Designing a minibinder against a DUF3077 domain-containing protein

The starting design is an 89-residue minibinder: SPSESVDAEELRELYSGYMSEEDIERKVEHAEETPISGLFIVGVLIVLKDGDYSPEELEEFMFELNEAIMEGADMEEIIEIAEEFKEEN

Its target is a DUF3077 domain-containing protein from Gammaproteobacteria: MSLGNWNGLLPKHEAIKEMSTDELRKTADSTKEYACVLAHGISGIGNLLACTASNGETGLSDQAVTSVGWMLESMGTLISNLVDTQAAAEYHLQAKLPRA

Structure prediction before any mutation:
Amino acid sequence: MSLGNWNGLLPKHEAIKEMSTDELRKTADSTKEYACVLAHGISGIGNLLACTASNGETGLSDQAVTSVGWMLESMGTLISNLVDTQAAAEYHLQAKLPRA
Amino acid sequence: SPSESVDAEELRELYSGYMSEEDIERKVEHAEETPISGLFIVGVLIVLKDGDYSPEELEEFMFELNEAIMEGADMEEIIEIAEEFKEEN
């Protein structure tokens, strides 16, 4: 498992178009849920920053602020890739579904 | 599925020293309404207390935290994950 690279855990778009309808549904659902969890995480981190910065006696060191920056950069990049993967999965799923 | 609750008393203890009592109560209320956000902050705050980690280490931590939350980890499991991360790095 590529723990040091979140993008290595997502299927490439070439692999997505060869997935079955069941695999496409699972991919679309899981990427959506994963993105929602990350968005809640960003909301929480942003809230933490606002409270600690506005206190005037913040408990966050310069190093902690730097670490938050790296966390937000990674989360934002992953959310973008998850949304792209979800969109691709939904597109190919609709292309494979019978027409009514 | 993510956990639907957080331990309010433990949150108050964790937030102590980082913000005013008024802000702590607002944070606890927010976490009770949005537990996923609260679980993230628990893990993040524990790591930040002693933190000087590389971007790669923090990326791995955020991935582990996210997966645990997705799988239904409760607050005590999140605390354990964060403490183990600190001991390993």

Binder helix 2 sits beside target N47 and C51, helix 3 follows the target helix from V37 to L48, and helix 4 reaches across target W6, Y34, M71 and M75. All structures and effects on binding here are computed predictions, not measurements. Each design modifies the running best, and residues belong to the binder unless marked as the target's.

1. Problem: How would E59→N + E67→K + M70→L change engagement with the target? Solution: Predicted engagement strengthens greatly, making this the running best. In helix 4, N59 hydrogen-bonds to target S74 and, through backbone, W6, where E59 only made contact. L70 keeps methionine's partners, and position 67 still just brushes target Y34. The new bonds may help, but no mutation is isolated.

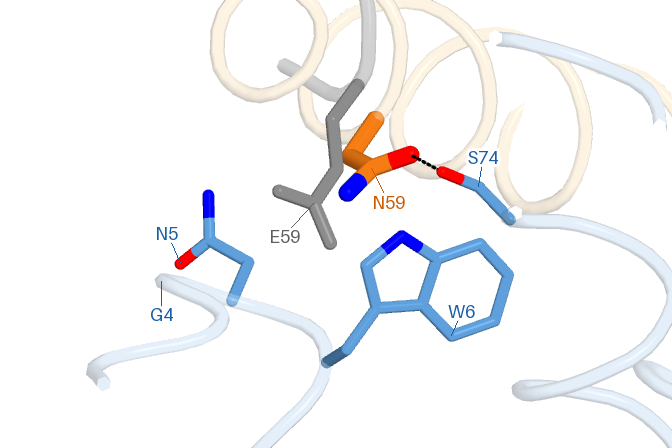
E59→N near target W6 and S74, with the old side chain gray, the new one orange and target residues blue. Throughout, dashed lines are the polar contacts of just the one model drawn; the discussion ignores those that don't recur across predictions.

2. Problem: How would you describe the impact of D23→Q + F63→Q? Solution: Strongly negative, as modelled. Position 23 still touches target C51, while Q63 keeps target W6 but trades N5 and Y34 for L78. A polar amide is probably a poor substitute for a ring between aromatic neighbours.

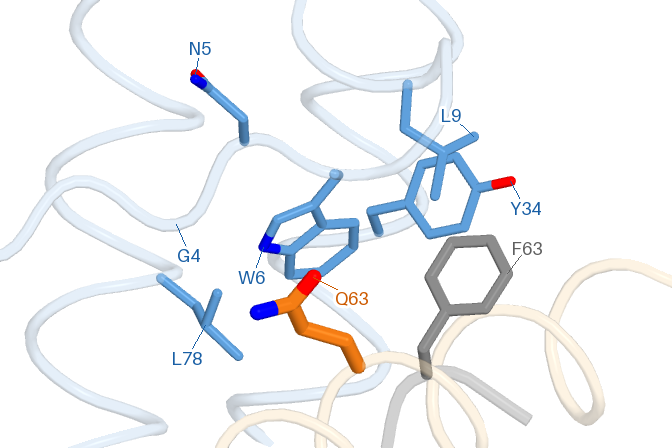
F63→Q among target N5, W6, Y34 and L78.

3. Problem: Does K27→Q + M62→V + F63→L strengthen, weaken or preserve binding? Solution: It weakens binding, by this prediction. Q27 still hydrogen-bonds to target N47, and V62 still meets target M71 and M75. L63 loses target N5 and Y34, and N59's backbone bond disappears, either of which could contribute.

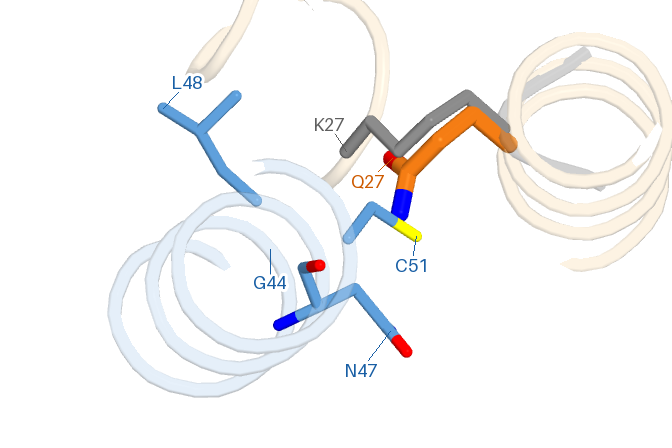
K27→Q beside target N47 and C51.

4. Problem: How would you rate F63→L alone? Solution: Very harmful to predicted binding. Leucine retains target N5 and W6 but misses Y34, suggesting that hydrophobicity without the ring's reach is insufficient. The contacts do not explain why design 3, which includes this mutation, suffers less.

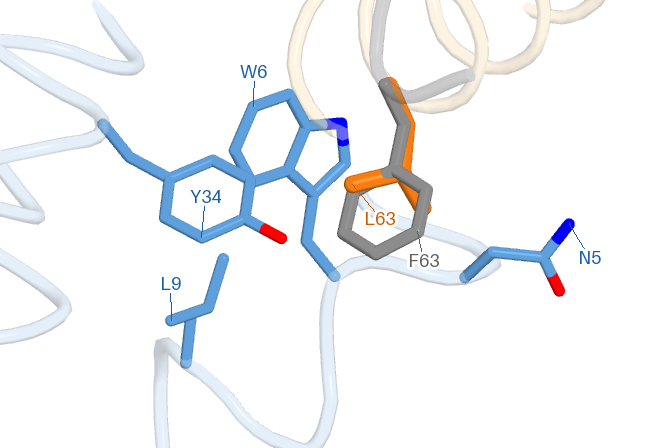
F63→L beside target N5, W6 and Y34.

5. Problem: Before I41→L + E56→Y goes on the order sheet, does it hurt binding? Solution: No, it is predicted to be essentially neutral. In helix 3, L41 keeps target G44 and L48 but loses I45. Y56 reaches target S2, where glutamate had no steady partner. Both changes may be minor, or they may cancel.

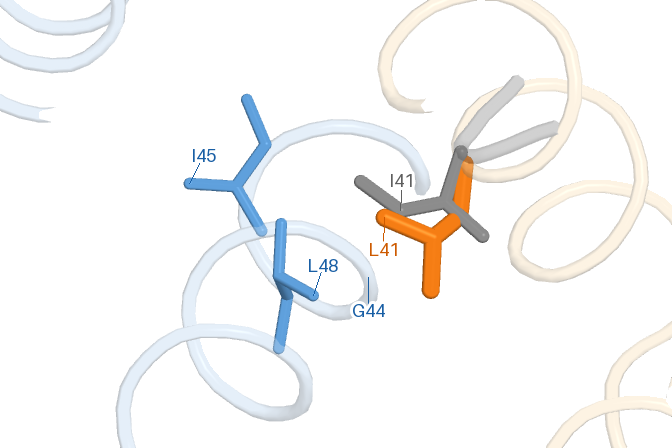
I41→L against target G44, I45 and L48.

6. Problem: Does I36→Y + I41→V + M62→G favour or disfavour binding? Solution: It strongly disfavours modelled binding. The binder cannot be placed reliably, so its new contacts are unknown. Glycine removes the side chain that met target M71 and M75 and may loosen helix 4, while tyrosine may crowd target V37 and H40.

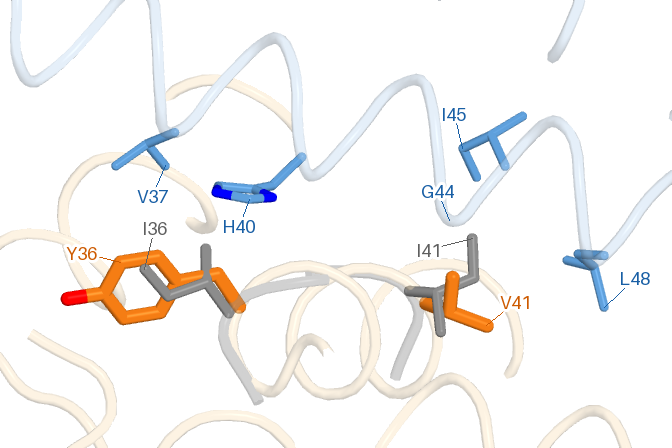
I41→V and I36→Y with target V37, H40, I45 and L48.

7. Problem: How would N66→I change engagement? Solution: It strengthens predicted engagement and is carried forward. This helix 4 position keeps target W6, Y34 and V37 and adds L38. Those largely nonpolar surroundings plausibly suit isoleucine better than an amide that needs hydrogen-bond partners.

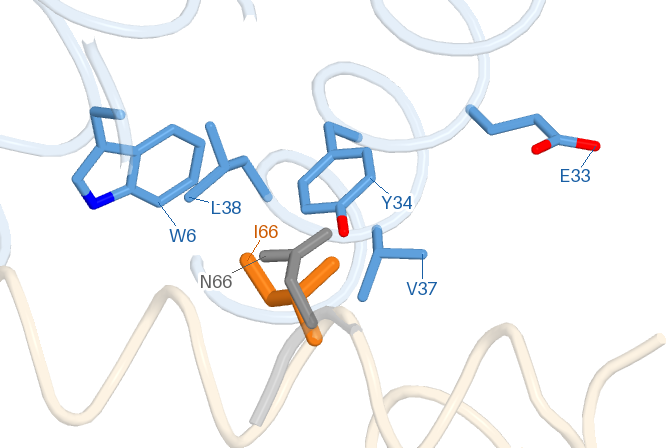
N66→I among target W6, Y34, V37 and L38.

8. Problem: What impact does E60→D + L70→A have on binding? Solution: A negative one, in the prediction. The shorter D60 loses hydrogen bonds to target G4 and N5, while A70 keeps target E33 and Y34 but no longer reaches V37. This design alone cannot separate the two losses.

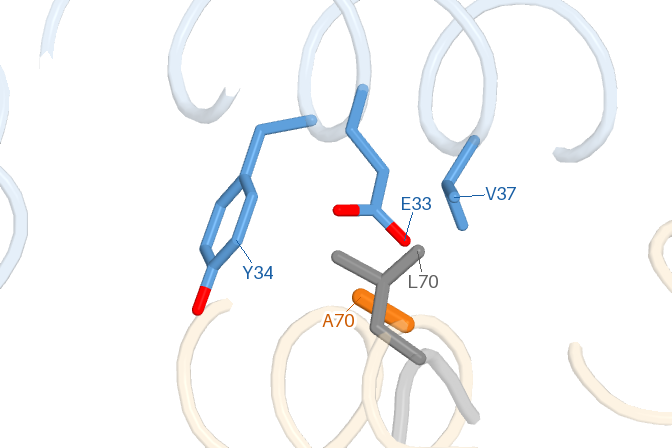
L70→A beside target E33, Y34 and V37.

9. Problem: Would you expect K27→A + I36→V to strengthen, weaken or preserve binding? Solution: Computed binding strengthens, giving a new running best. In helix 2, A27 gives up lysine's hydrogen bonds to target G44 and N47. V36 keeps target V37 and H40, and I41 regains target L48. Smaller side chains may let the helices settle, though the contacts do not clearly explain the gain.

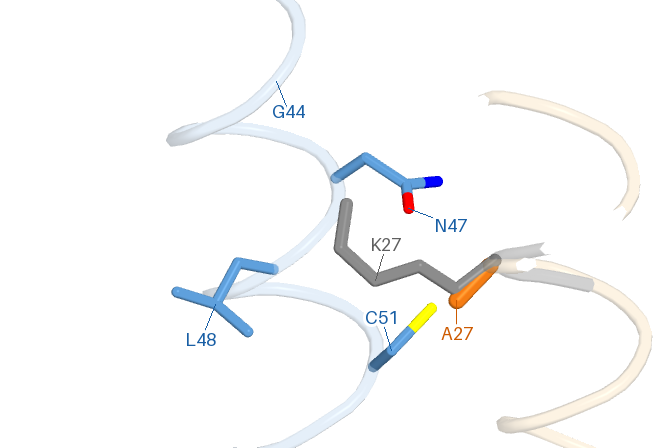
K27→A near target G44, N47, L48 and C51.

10. Problem: How does I41→G + I66→M rate as a modification? Solution: Harmful to modelled binding. G41 leaves target G44 and I45 and only grazes L48. M66 keeps all of isoleucine's partners, but its longer, flexible chain may fit them less well. Either mutation could be responsible.

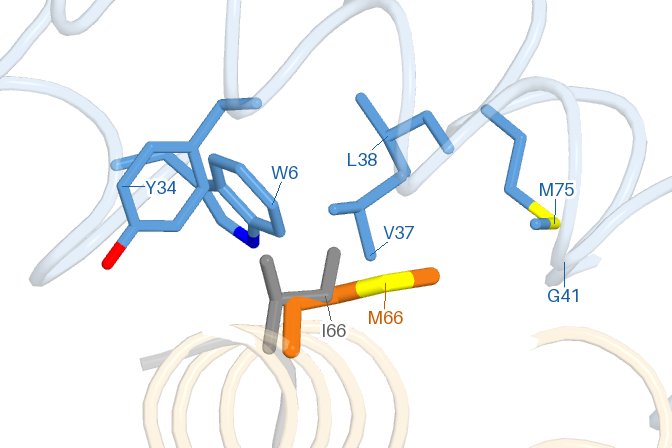
I66→M among target W6, Y34, V37 and L38.

11. Problem: Does L45→F + M62→V + L70→M hurt binding? Solution: Yes, predicted binding suffers. F45 rests more fully against target L48, and M70 keeps leucine's partners, but V62 scarcely reaches target M71 and M75. Thinner packing there is a plausible cause, though not an isolated one.

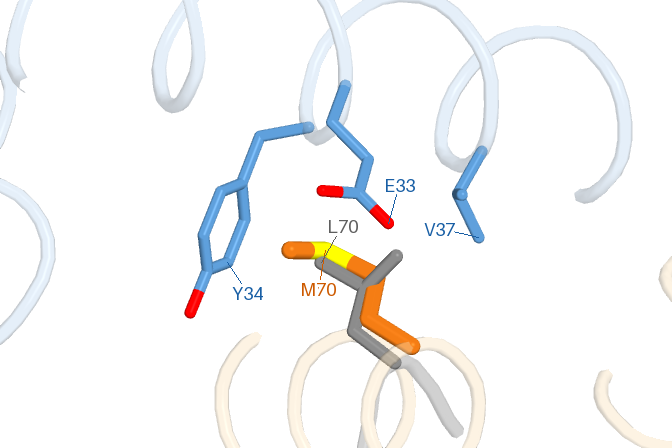
L70→M beside target E33, Y34 and V37.

12. Problem: Does E60→D alone favour or disfavour binding? Solution: It is predicted to do neither, so the running best stands. The hydrogen bonds to target G4 and N5 vanish again, at little apparent cost. That points to L70→A as the likelier liability in design 8.

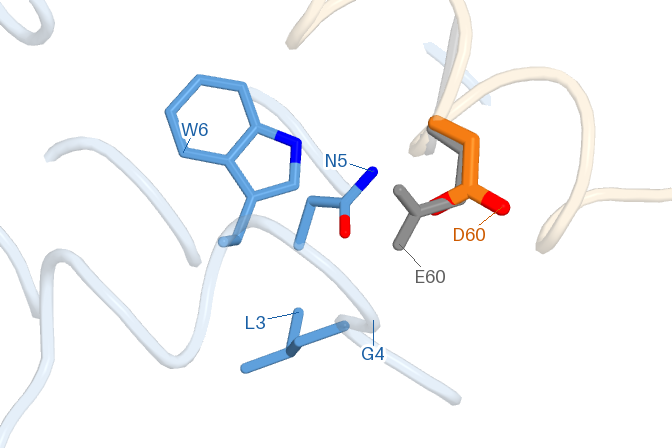
E60→D near target L3, G4 and N5.

13. Problem: How would D23→A + I41→G change engagement? Solution: Modelled engagement stays about the same, and neither mutation is kept. A23 still touches target C51 but loses the hydrogen bond to target S54, while G41 sheds most of isoleucine's packing. Unless the mutations offset each other, this shifts suspicion in design 10 toward I66→M.

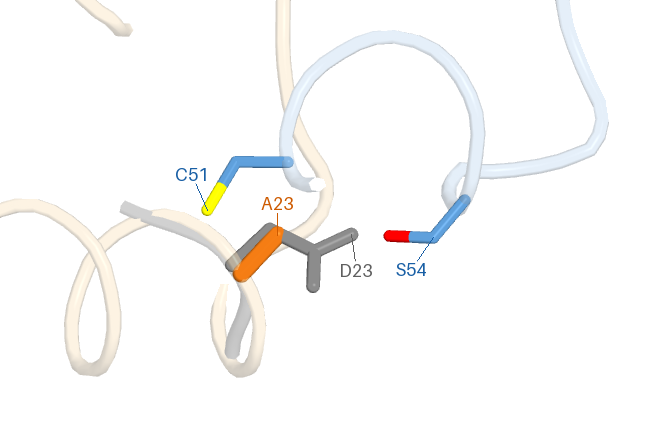
D23→A beside target C51 and S54.

14. Problem: How would you describe the impact of H30→E + G51→N + F63→L? Solution: Strongly negative, as computed. E30 loses the hydrogen bond to target S43, loop residue N51 loses the backbone bond to target Q63, and L63 retains only target W6. Given design 4, losing the ring could account for much of this.

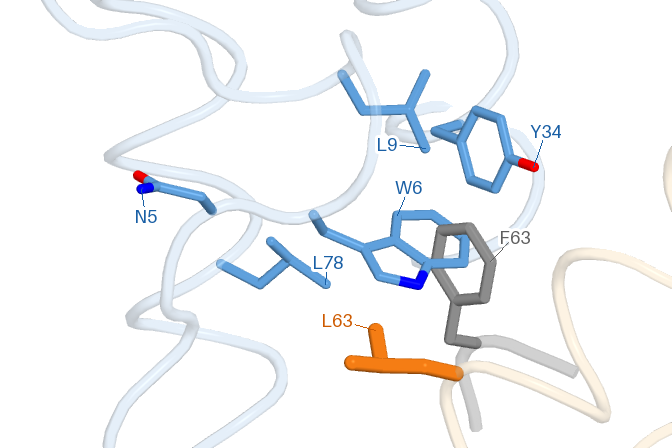
F63→L among target N5, W6, L9 and Y34.

15. Problem: What is your best estimate of how I66→W affects binding? Solution: It weakens binding greatly, by this prediction. Tryptophan keeps isoleucine's partners, adds target L9 and hydrogen-bonds to the backbone of target Y34. Yet V36 loses target V37 and E60 loses target G4, suggesting that the bulky ring displaces other parts of the interface.

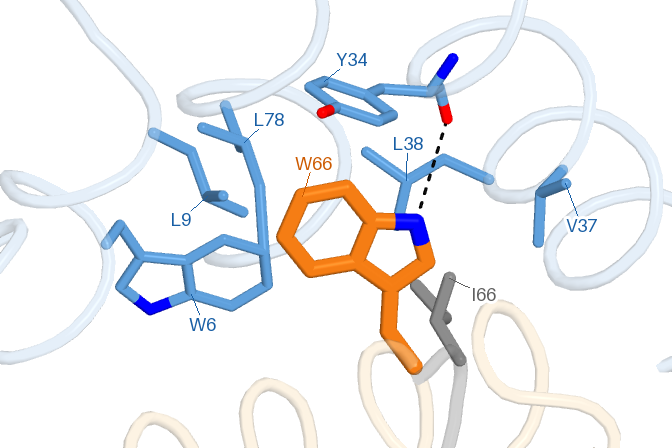
I66→W among target W6, L9, Y34, V37 and L38.

16. Problem: How would you rate D23→A + A27→Q + N59→Q? Solution: Very harmful to predicted binding. A23 loses its bond to target S54, while Q27 gains one to target N47. Q59, one carbon longer than asparagine, touches target W6 and S74 without bonding to either. Since design 13 tolerates A23, positions 59 and 27 are the likelier causes.

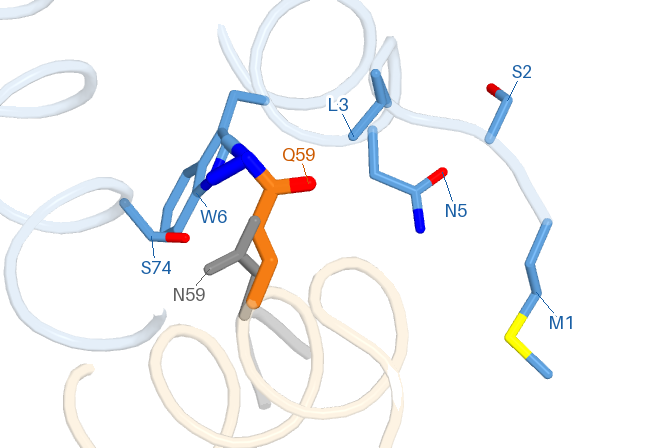
N59→Q near target W6 and S74.

17. Problem: Before ordering I41→H, should you expect it to hurt binding? Solution: Yes, computed binding suffers badly. Histidine keeps target G44 and L48 but loses I45. Leucine and glycine also lose that contact in neutral designs, so the trouble is more probably a rigid, polar ring in a tight nonpolar space.

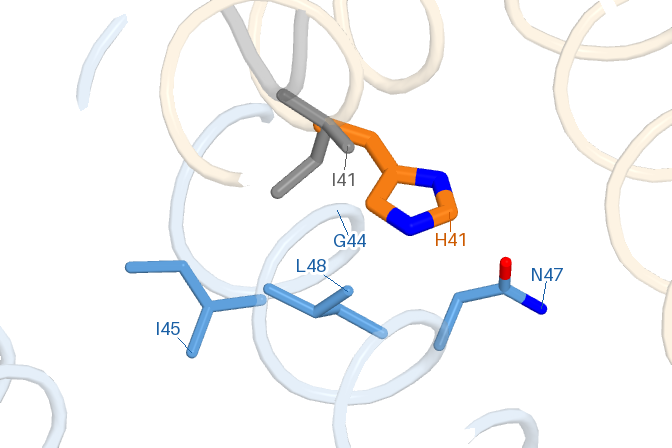
I41→H against target G44, I45 and L48.

18. Problem: Does A27→V + K67→E + L70→Y favour or disfavour binding? Solution: It strongly disfavours predicted binding. V27 meets target C51, E67 meets target M1, and Y70 hydrogen-bonds to target E33 but leaves V37. That loss echoes design 8, although I41 also parts from target I45 and L48, so the cause remains uncertain.

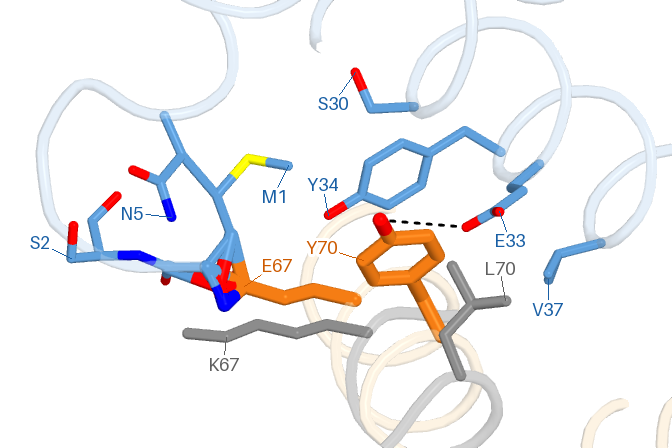
L70→Y and K67→E near target M1, E33, Y34 and V37.

19. Problem: How would A27→N + H30→Y + M62→I change engagement? Solution: Modelled engagement weakens. N27 hydrogen-bonds to target N47, Y30 adds a bond to the backbone of target G44, and I62 keeps target M71 and M75. Although T34 loses target H40, the contacts offer no clear explanation.

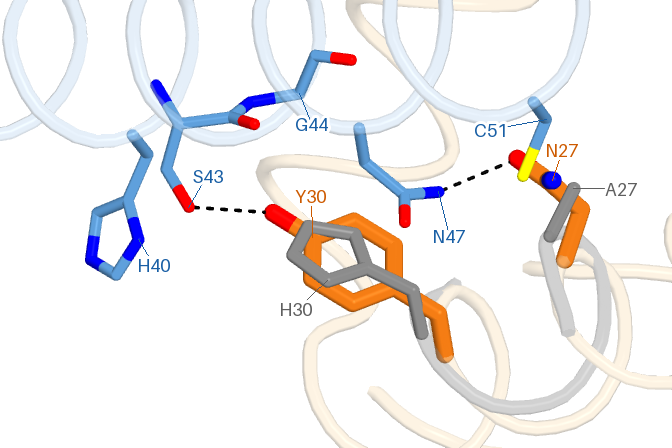
H30→Y and A27→N beside target S43, G44 and N47.

The best overall is design 9, predicted to bind far better than the start. It carries K27→A + I36→V + E59→N + N66→I + E67→K + M70→L, giving this sequence: SPSESVDAEELRELYSGYMSEEDIERAVEHAEETPVSGLFIVGVLIVLKDGDYSPEELNEFMFELIKAILEGADMEEIIEIAEEFKEEN

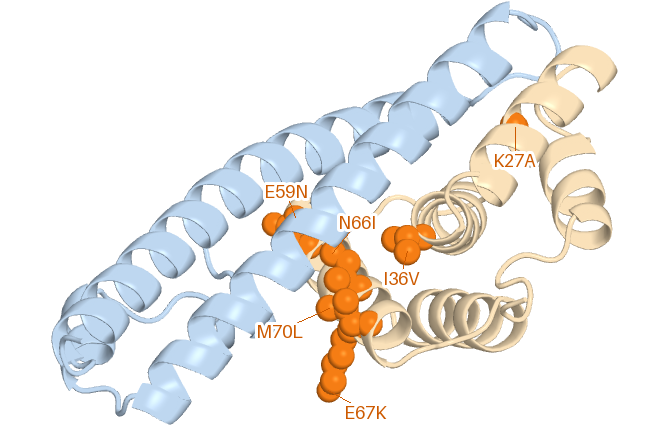
The final complex, with the target pale blue, the binder pale orange and side chains that differ from the start as orange spheres.

The predictions favour a binder whose helix 4 fits closely against target W6, Y34, V37 and L38. The clearest preferences are aromatic phenylalanine at 63 and medium-sized, nonpolar isoleucine at 66. Combined mutations suggest asparagine at 59 for bonding to target W6 and S74, methionine at 62 against target M71 and M75, and leucine at 70 reaching target V37. On helices 2 and 3, the small A27 and V36 are favoured as a pair, while position 41 appears to tolerate isoleucine, leucine or even glycine.

The predictions argue against leucine or glutamine at 63, tryptophan at 66 and histidine at 41. Hydrogen bonds from positions 23, 27 and 60 appear dispensable, so a well-fitted nonpolar surface looks more valuable here than additional polar contacts.